A surface built largely from leucine, methionine, proline and exposed backbone poses a particular chemical problem: a binder must fit nonpolar side chains by shape while supplying hydrogen bonds to the peptide groups it covers. The site examined here was such a surface, on an SCP2 domain-containing protein from Eubacteriales, and the binder was a 120-residue nanobody.

Target sequence: MGPMEKMIQDVMDKKLKEDFPQIQLPAVMKARVTKATALAEEYEDDELKIEDKDAGRTFEAKLTGKWFEYNLKILTKDGDVDTRFPEVPGVRSKIQIQAGGTAAVALLYGELMPHIIGEVG

Starting nanobody sequence: QGQLVESGGGLVQPGGSLRLSCADAGSTFSILSMGWYRQAPGKERELVARIWGDVPMGYADFVKGRFTISRDNAKSTLYLQMNSLKPEDTAMYYCAKLVDGGSGRPKLYWGQGTRVTVSA

Co-folded model of the target and the binder:
């Protein structure tokens, strides 16, 4: 690492500690989805209220959806499979991603299992 | 499934060092990741350090360069080298592994813990 790159890294590290002292940044990586399964398990959120302003009323509603389960291979920054990491089975998410797609994943503070934060692309 | 057995804890003066070991007896399943956690009296269990595959992938902020996680695959053993120990490092230390058993979701296994006491 050259002197300028080292200086930039030092400035960034200091800024992160000053602005977010209570948060350790997670590692964020790309992963190839090698298997995608829609689970029979559904989720519900029934605290949604919808206002009809023309009639002066509110309605209660349900938001429902499906859980998905994925197998992931961690990628290098160049998009190749990173063989330092084993394939990770059984990663659950509410985010729908096609098999062969690319997920953004984070290693959240305190956890040993990656968490899907979104699809890339 | 293999059993995790921690060792290396004990009583140490502030500024001292300990090396924790975690032996993984007999599992044939693929290990996805391993980590060290700690729990002080009256507090929640918290991650200290983790290794994913063969790559150290994070240390808690309170570690501040004092601890090093490593893994010896030939001995099926995870280590935590702890230097510059402080009284606030006093806790029960647990080894954990995340294992691919070949079906369903990966499963997390815990050891029984080893006690570290840092006291003048």
């Amino acid at each position: 690492m050259g002197p300028m790159e080292k200086m930039i890294q030092d400035v960034m590290d200091k800024k992160l500690k000053e602005d977010f002292p209570q948060i350790q940044l997670p590692a964020v990586m790309k992963a190839r989805v090698t298997k995608a399964t829609a689970l029979a398990e559904e989720y519900e959120d029934d605290e949604l209220k919808i206002e009809d302003k023309d009639a002066g009323r509110t309605f209660e509603a349900k938001l429902t959806g499906k859980w998905f389960e994925y197998n992931l291979k961690i990628l290098t920054k160049d998009g190749d499979v990173d063989t330092r990491f084993p394939e990770v089975p059984g990663v659950r998410s509410k985010i729908q991603i096609q098999a062969g797609g690319t997920a953004a994943v984070a290693l959240l503070y305190g956890e040993l299992m990656p968490h899907i934060i979104g699809e890339v692309g | 499934q293999g059993q995790l057995v921690e060792s290396g804890g004990g009583l140490v003066q502030p500024g001292g060092s300990l090396r924790l070991s975690c032996a993984d007896a007999g599992s044939t399943f693929s290990i996805l990741s391993m980590g060290w956690y700690r729990q002080a009296p009256g507090k929640e269990r918290e991650l200290v350090a983790r290794i994913w595959g063969d790559v150290p992938m994070g240390y808690a902020d309170f570690v501040k360069g004092r601890f090093t996680i490593s893994r010896d695959n030939a001995k099926s053993t995870l280590y935590l080298q702890m230097n510059s120990l402080k009284p606030e490092d006093t806790a029960m230390y647990y080894c954990a592994k995340l294992v691919d058993g070949g079906s369903g979701r990966p499963k997390l296994y815990w050891g029984q813990g080893t006690r570290v006491t840092v006291s003048a």

All structures and binding outcomes were predicted computationally, and none was measured. Each trial mutated the incumbent, the best design up to that point, and was compared with it. Residues were numbered sequentially along each chain, without an antibody numbering scheme.

## Trial 1: position 35

Binder Gly35, in CDR1, lay at the edge of contact with target Leu112 and was mutated to Arg. Adding this mutation was predicted to make binding weaker, and it was dropped. The variant could not be placed reliably on the target. A long, charged side chain may have found no room where glycine had fitted.

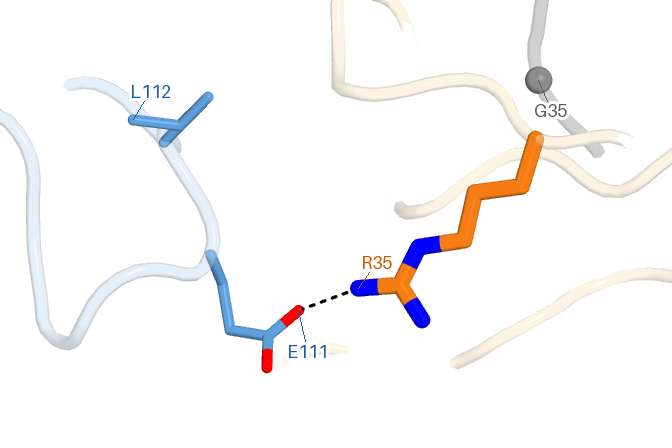
Gly35 to Arg near target Glu111 and Leu112, with the old side chain gray, the new one orange and target residues blue. Dashes in these pictures mark polar contacts in a single prediction; the text follows the consensus of the predictions, so the two can differ.

## Trial 2: position 106

Pro106 to Gly removed a CDR3 ring that rested against target Pro89 and Met113. The variant showed reduced predicted binding and was set aside. Its binding geometry was uncertain, but proline had plausibly provided both a fitted nonpolar surface and a restraint on the loop.

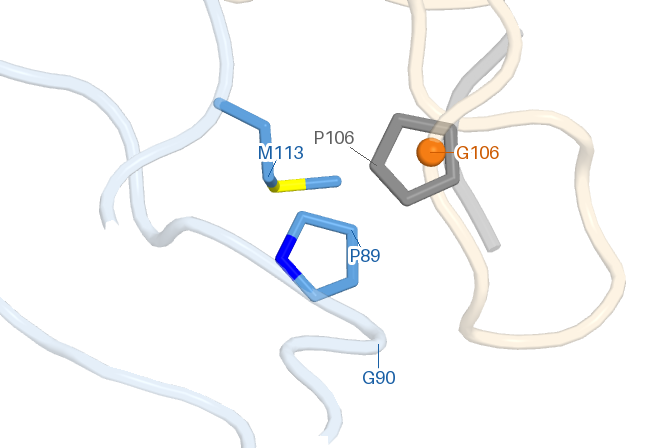
Pro106 to Gly beside target Pro89, Gly90 and Met113.

## Trial 3: positions 32 and 54

Leu32 to Ile in CDR1 was combined with Asp54 to Glu in CDR2. The leucine had contacted target Pro86 and Pro89, and the aspartate had grazed target Arg84. Together the mutations were expected to raise affinity, and both entered the incumbent. Ile32 settled against target Val88, while Glu54 still only brushed Arg84. Isoleucine's branching near the backbone may have suited this strand, although neither mutation was tested alone.

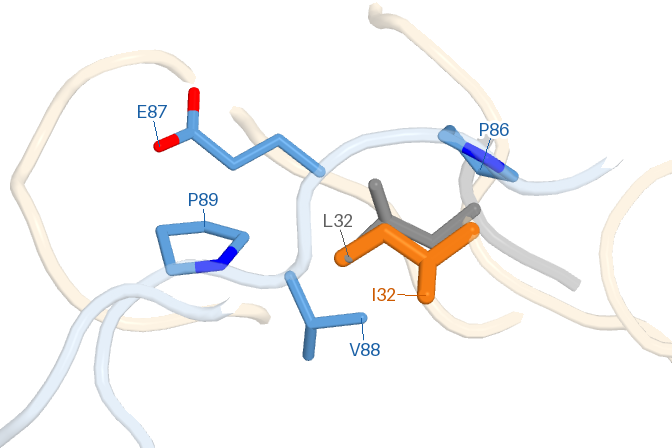
Leu32 to Ile beside target Pro86, Glu87, Val88 and Pro89.

## Trial 4: position 31

Ile31 to Val shortened a CDR1 side chain in marginal contact with target Pro86. Following the mutation, the modelled complex showed essentially unchanged binding, and the incumbent stood. Valine made the same faint contact, suggesting that the missing carbon had contributed little.

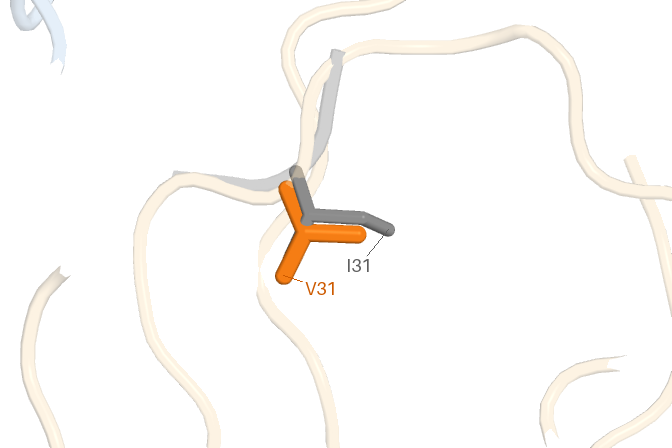
Ile31 to Val, with no target residue near enough to draw.

## Trial 5: positions 35 and 100

Gly35 to Tyr in CDR1 accompanied Asp100 to Ser in CDR3. The glycine had skimmed target Leu112, and the aspartate had leaned on target Pro89. The binder with both mutations was a far weaker predicted hit than the incumbent and was discarded. No dependable complex emerged. Crowding at position 35 would agree with trial 1, but the serine's share could not be separated.

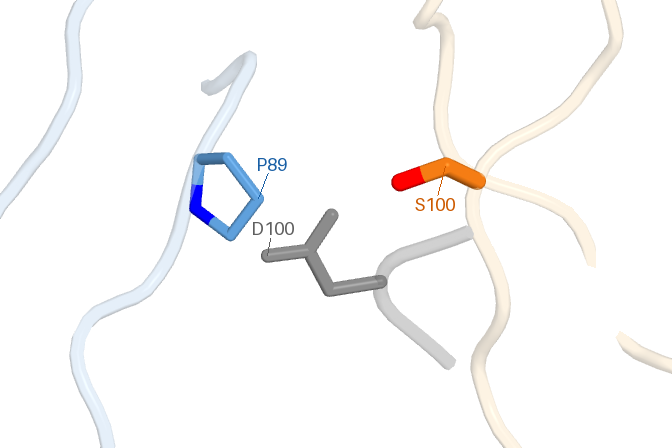
Asp100 to Ser near target Pro89, with the variant superposed on the earlier design's pose.

## Trial 6: position 98

Binder Leu98, in CDR3, lay against target Leu112 and Met113 and was mutated to Pro. Placed in the incumbent, this mutation shifted computed binding unfavorably and was not kept. The variant's orientation remained unresolved. Proline probably lacked the reach to cover these side chains and may also have distorted the base of the loop.

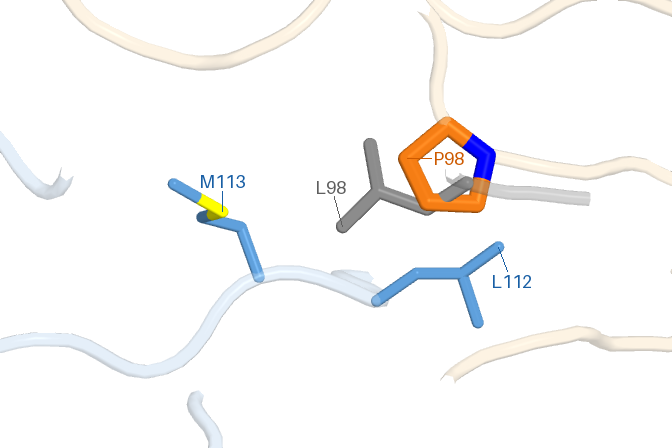
Leu98 to Pro near target Leu112 and Met113, with the variant superposed on the earlier design's pose.

## Trial 7: position 50

Arg50 to Trp replaced a CDR2 residue that hydrogen-bonded to the backbone of target Leu107 and Glu111 and lay against Leu107 and Leu112. Introducing tryptophan was predicted to weaken binding, so arginine stayed. Trp50 preserved the contacts with both leucines but lost the hydrogen bonds. Nonpolar contact apparently could not replace a guanidinium group able to donate to several backbone carbonyls at once.

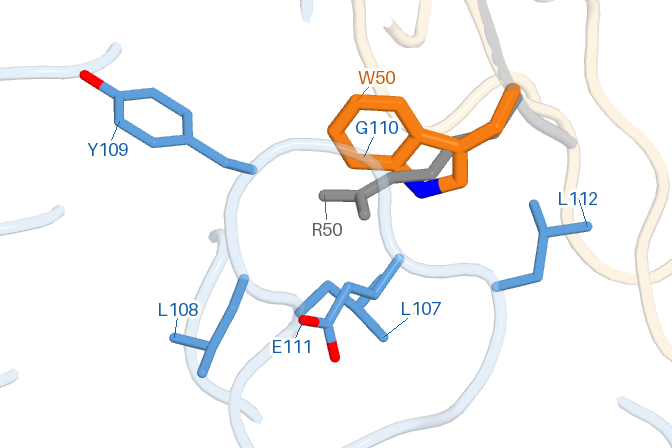
Arg50 to Trp beside the target segment from Leu107 through Leu112.

## Trial 8: positions 32 and 34

Ile32 to Phe and Met34 to Lys were made together in CDR1, where the isoleucine met target Val88 and the methionine scarcely reached target Leu112. The variant showed reduced binding in the prediction, and neither mutation was retained. No trustworthy geometry was obtained. The bulkier ring, or a charge at a position that usually faces the nanobody core, could have been responsible.

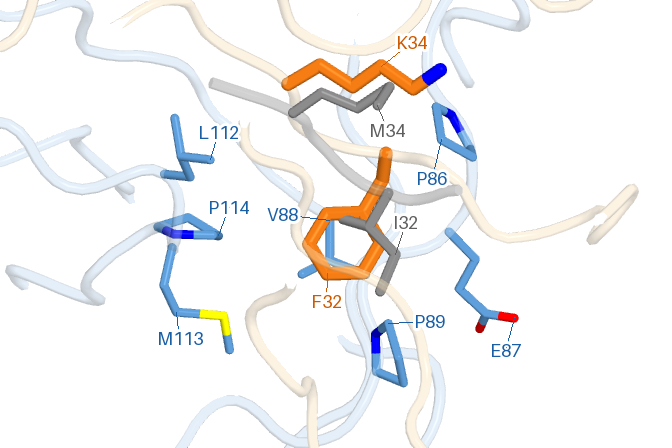
Ile32 to Phe and Met34 to Lys with target Pro86 through Pro89 and Leu112 through Pro114.

## Trial 9: position 59

Tyr59 to Phe removed the hydroxyl from a CDR2 residue resting on target Gln22. The mutation was expected to leave affinity about intact, and the incumbent was kept. Phe59 made only glancing contact with Gln22, which suggested that this interaction mattered little.

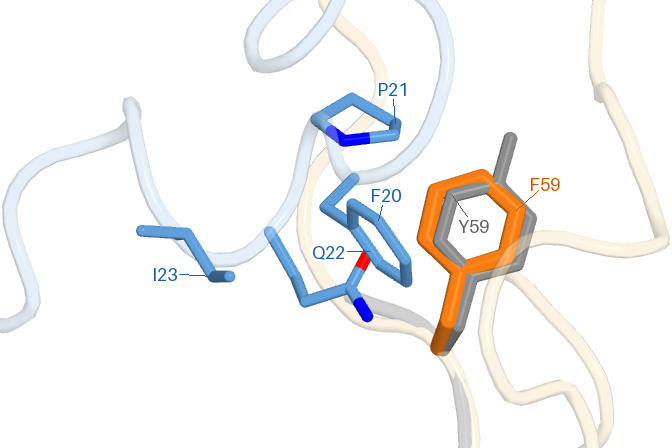
Tyr59 to Phe beside target Phe20, Pro21, Gln22 and Ile23.

## Trial 10: position 30

Binder Ser30, in CDR1, had no persistent contact with the target and was mutated to Ile. Following this mutation, the complex showed improved predicted binding, and the variant became the incumbent. Ile30 reached target Pro86, probably extending the interface by covering a nonpolar ring that the small, polar serine had not engaged.

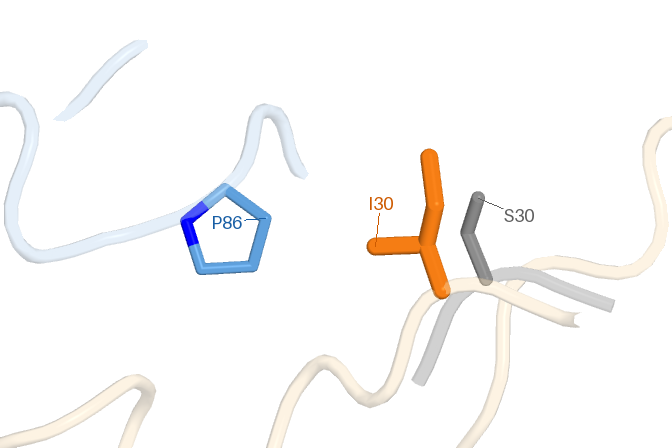
Ser30 to Ile beside target Pro86.

## Trial 11: positions 104 and 108

Gly104 to Ala was paired with Leu108 to Val in the binder's CDR3. The glycine had lightly touched target Glu69, Pro89 and Gly90, and the leucine had grazed target Leu112. The resulting binder was computed to be a hit comparable to the incumbent and did not replace it. Ala104 held no lasting contact, Val108 still grazed Leu112, and binder Arg50 no longer lay against that leucine. Both mutated positions appeared to tolerate these small changes.

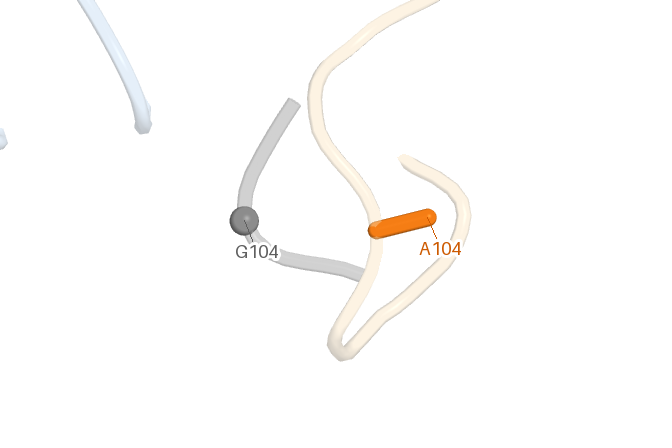
Gly104 to Ala, with the old binder superposed on the new pose and no target residue near enough to draw.

## Trial 12: position 57

Met57 to Trp enlarged a CDR2 side chain that sat against target Met29. In the incumbent, the mutation shifted predicted binding favorably, and it was carried forward. Trp57 contacted target Leu25, Pro26, Met29, Phe85 and Leu107. The broad, rigid indole likely covered this hydrophobic patch more fully than a flexible methionine could.

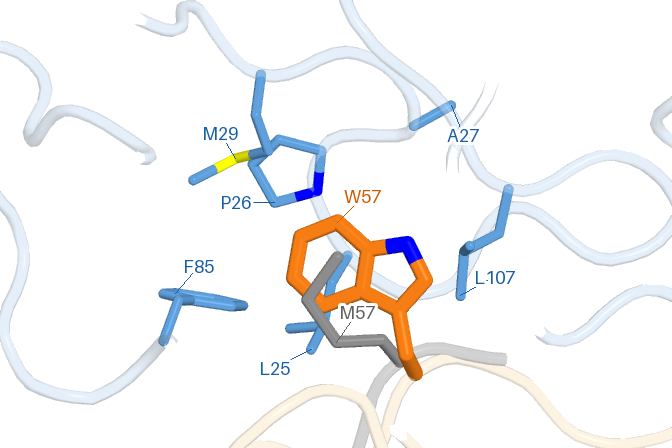
Met57 to Trp among target Leu25, Pro26, Ala27, Met29, Phe85 and Leu107.

## Trial 13: position 56

Binder Pro56, in CDR2, just reached target Leu25 and was mutated to Ile. Adding this mutation was predicted to make little difference to binding, and proline remained. Ile56 brushed target Gln22 and Leu25, and binder Pro106 gained contact with target Gly90. Position 56 seemed too peripheral for added nonpolar surface to count.

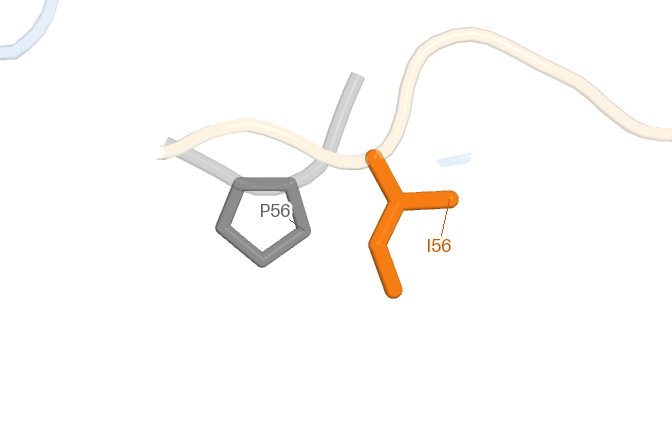
Pro56 to Ile, with no target residue close enough to show.

## Trial 14: position 106

Pro106 to Tyr put an aromatic side chain where the CDR3 proline met target Pro89 and Met113. The variant showed greatly reduced predicted binding and was rejected. Tyr106 formed a hydrogen bond between its backbone and that of Pro89, and contacted target Val91 and Met113. However, binder Ser33 and Arg50 lost their packing against target Leu112, as did binder Glu54 against target Arg84. Taken with trial 2, this suggested that proline's compact, constrained shape helped seat the wider interface.

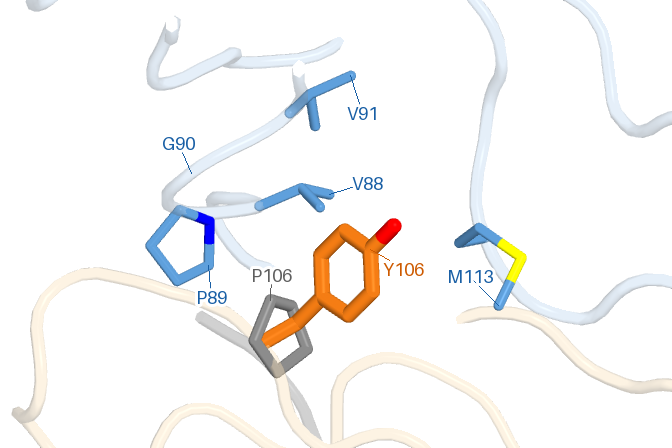
Pro106 to Tyr beside target Val88 through Val91 and Met113.

## Trial 15: position 55

Val55 to Tyr altered a CDR2 residue nestled against target Leu25, Arg84 and Phe85. The mutation was expected to leave affinity much as it was and was not adopted. Tyr55 kept these contacts and hydrogen-bonded to Arg84, while binder Pro56 gained contact with target Pro21. The contacts did not explain why these additions brought no benefit.

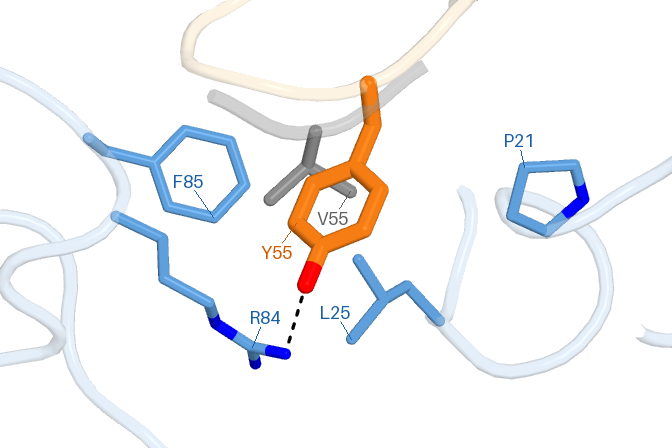
Val55 to Tyr among target Pro21, Leu25, Arg84 and Phe85.

## Trial 16: position 108

Binder Leu108, in CDR3, lightly touched target Leu112 and was mutated to Trp. Following the mutation, the modelled complex showed severely impaired binding, and the incumbent stood. Trp108 made fuller contact with Leu112, so the contacts alone did not account for the loss. Since valine had been tolerated in trial 11, the indole's bulk may have strained the loop.

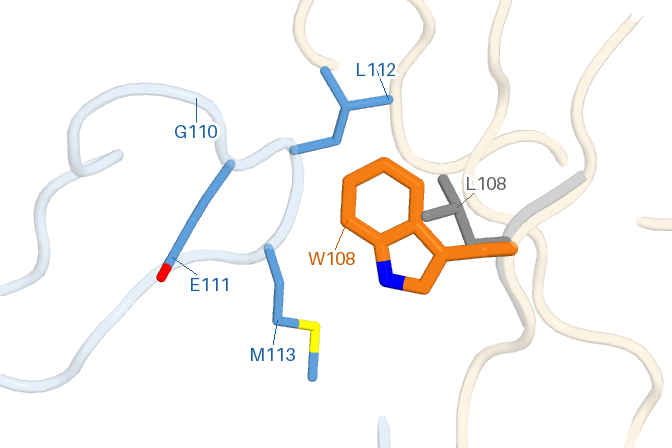
Binder Leu108 to Trp beside target Gly110, Glu111, Leu112 and Met113.

## Trial 17: position 32

Ile32 to Phe was made alone, replacing the CDR1 side chain that rested on target Val88. This binder was a much weaker predicted hit than the incumbent and was not kept. Phe32 spread across target Pro86, Glu87, Val88 and Pro89. Binder Trp52 and Pro106 gained contacts with target Val88 and Gly90, respectively, and binder Trp57 hydrogen-bonded to the backbone of target Pro26. Meanwhile, binder Ser33, Trp52 and Glu54 lost their respective packing against target Leu112, Met29 and Arg84. The ring probably pushed the binder out of its preferred seating, and it did not need the lysine of trial 8 to be unfavorable.

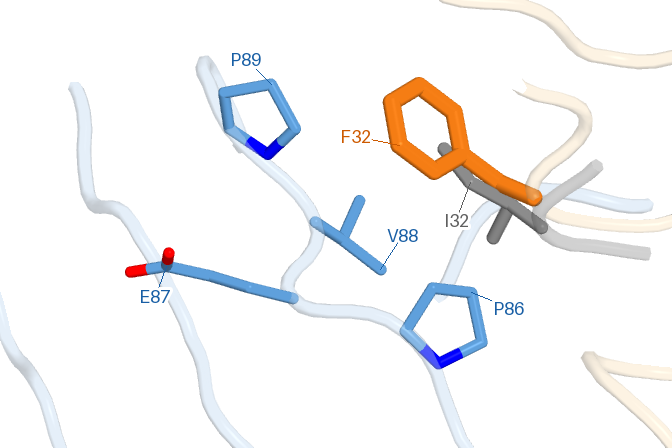
Ile32 to Phe beside target Pro86, Glu87, Val88 and Pro89.

## The resulting design and its interface

The best design overall was that of trial 12, carrying Ser30 to Ile, Leu32 to Ile, Asp54 to Glu and Met57 to Trp. Its predicted binding was far better than that of the start, and its interface was modelled with moderate confidence.

Final nanobody sequence: QGQLVESGGGLVQPGGSLRLSCADAGSTFIIISMGWYRQAPGKERELVARIWGEVPWGYADFVKGRFTISRDNAKSTLYLQMNSLKPEDTAMYYCAKLVDGGSGRPKLYWGQGTRVTVSA

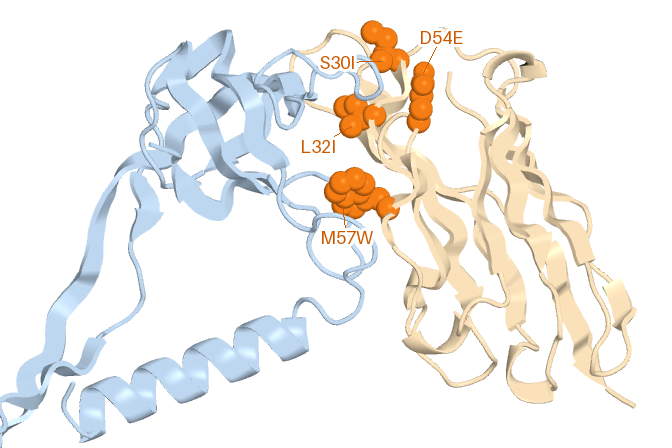
The whole final complex, with the target pale blue, the binder pale orange and side chains that differ from the start shown as orange spheres.

The predictions favored large aromatics at binder positions 52 and 57, over target Met29, Phe85 and Leu107, with valine sufficient at position 55. Along target Pro86 through Pro89 they favored the aliphatic Ile30, Ile32 and Pro106, while binder Leu98 covered target Leu112 and Met113. Exposed target backbone was best met by hydrogen-bond donors: binder Arg50 engaged target Leu107, Leu108 and Glu111, and binder Ser33 and Tyr37 engaged target Leu112 and Gly110, respectively. At the periphery, binder Glu54 and Gly104 paired through their backbones with target Arg84 and Gly90, and binder Arg105 formed a salt bridge with target Glu69. The roles of unmutated residues, including Trp52, rested on the modelled structure alone.

The predictions disfavored replacing binder Arg50 with tryptophan, Leu98 with proline, or Pro106 with glycine or tyrosine. They also disfavored aromatic bulk at binder positions 32 and 108, and large side chains in place of Gly35. Added nonpolar surface was favored at positions 30 and 57, but extra contacts elsewhere did not ensure better predicted binding, particularly when established ones were lost.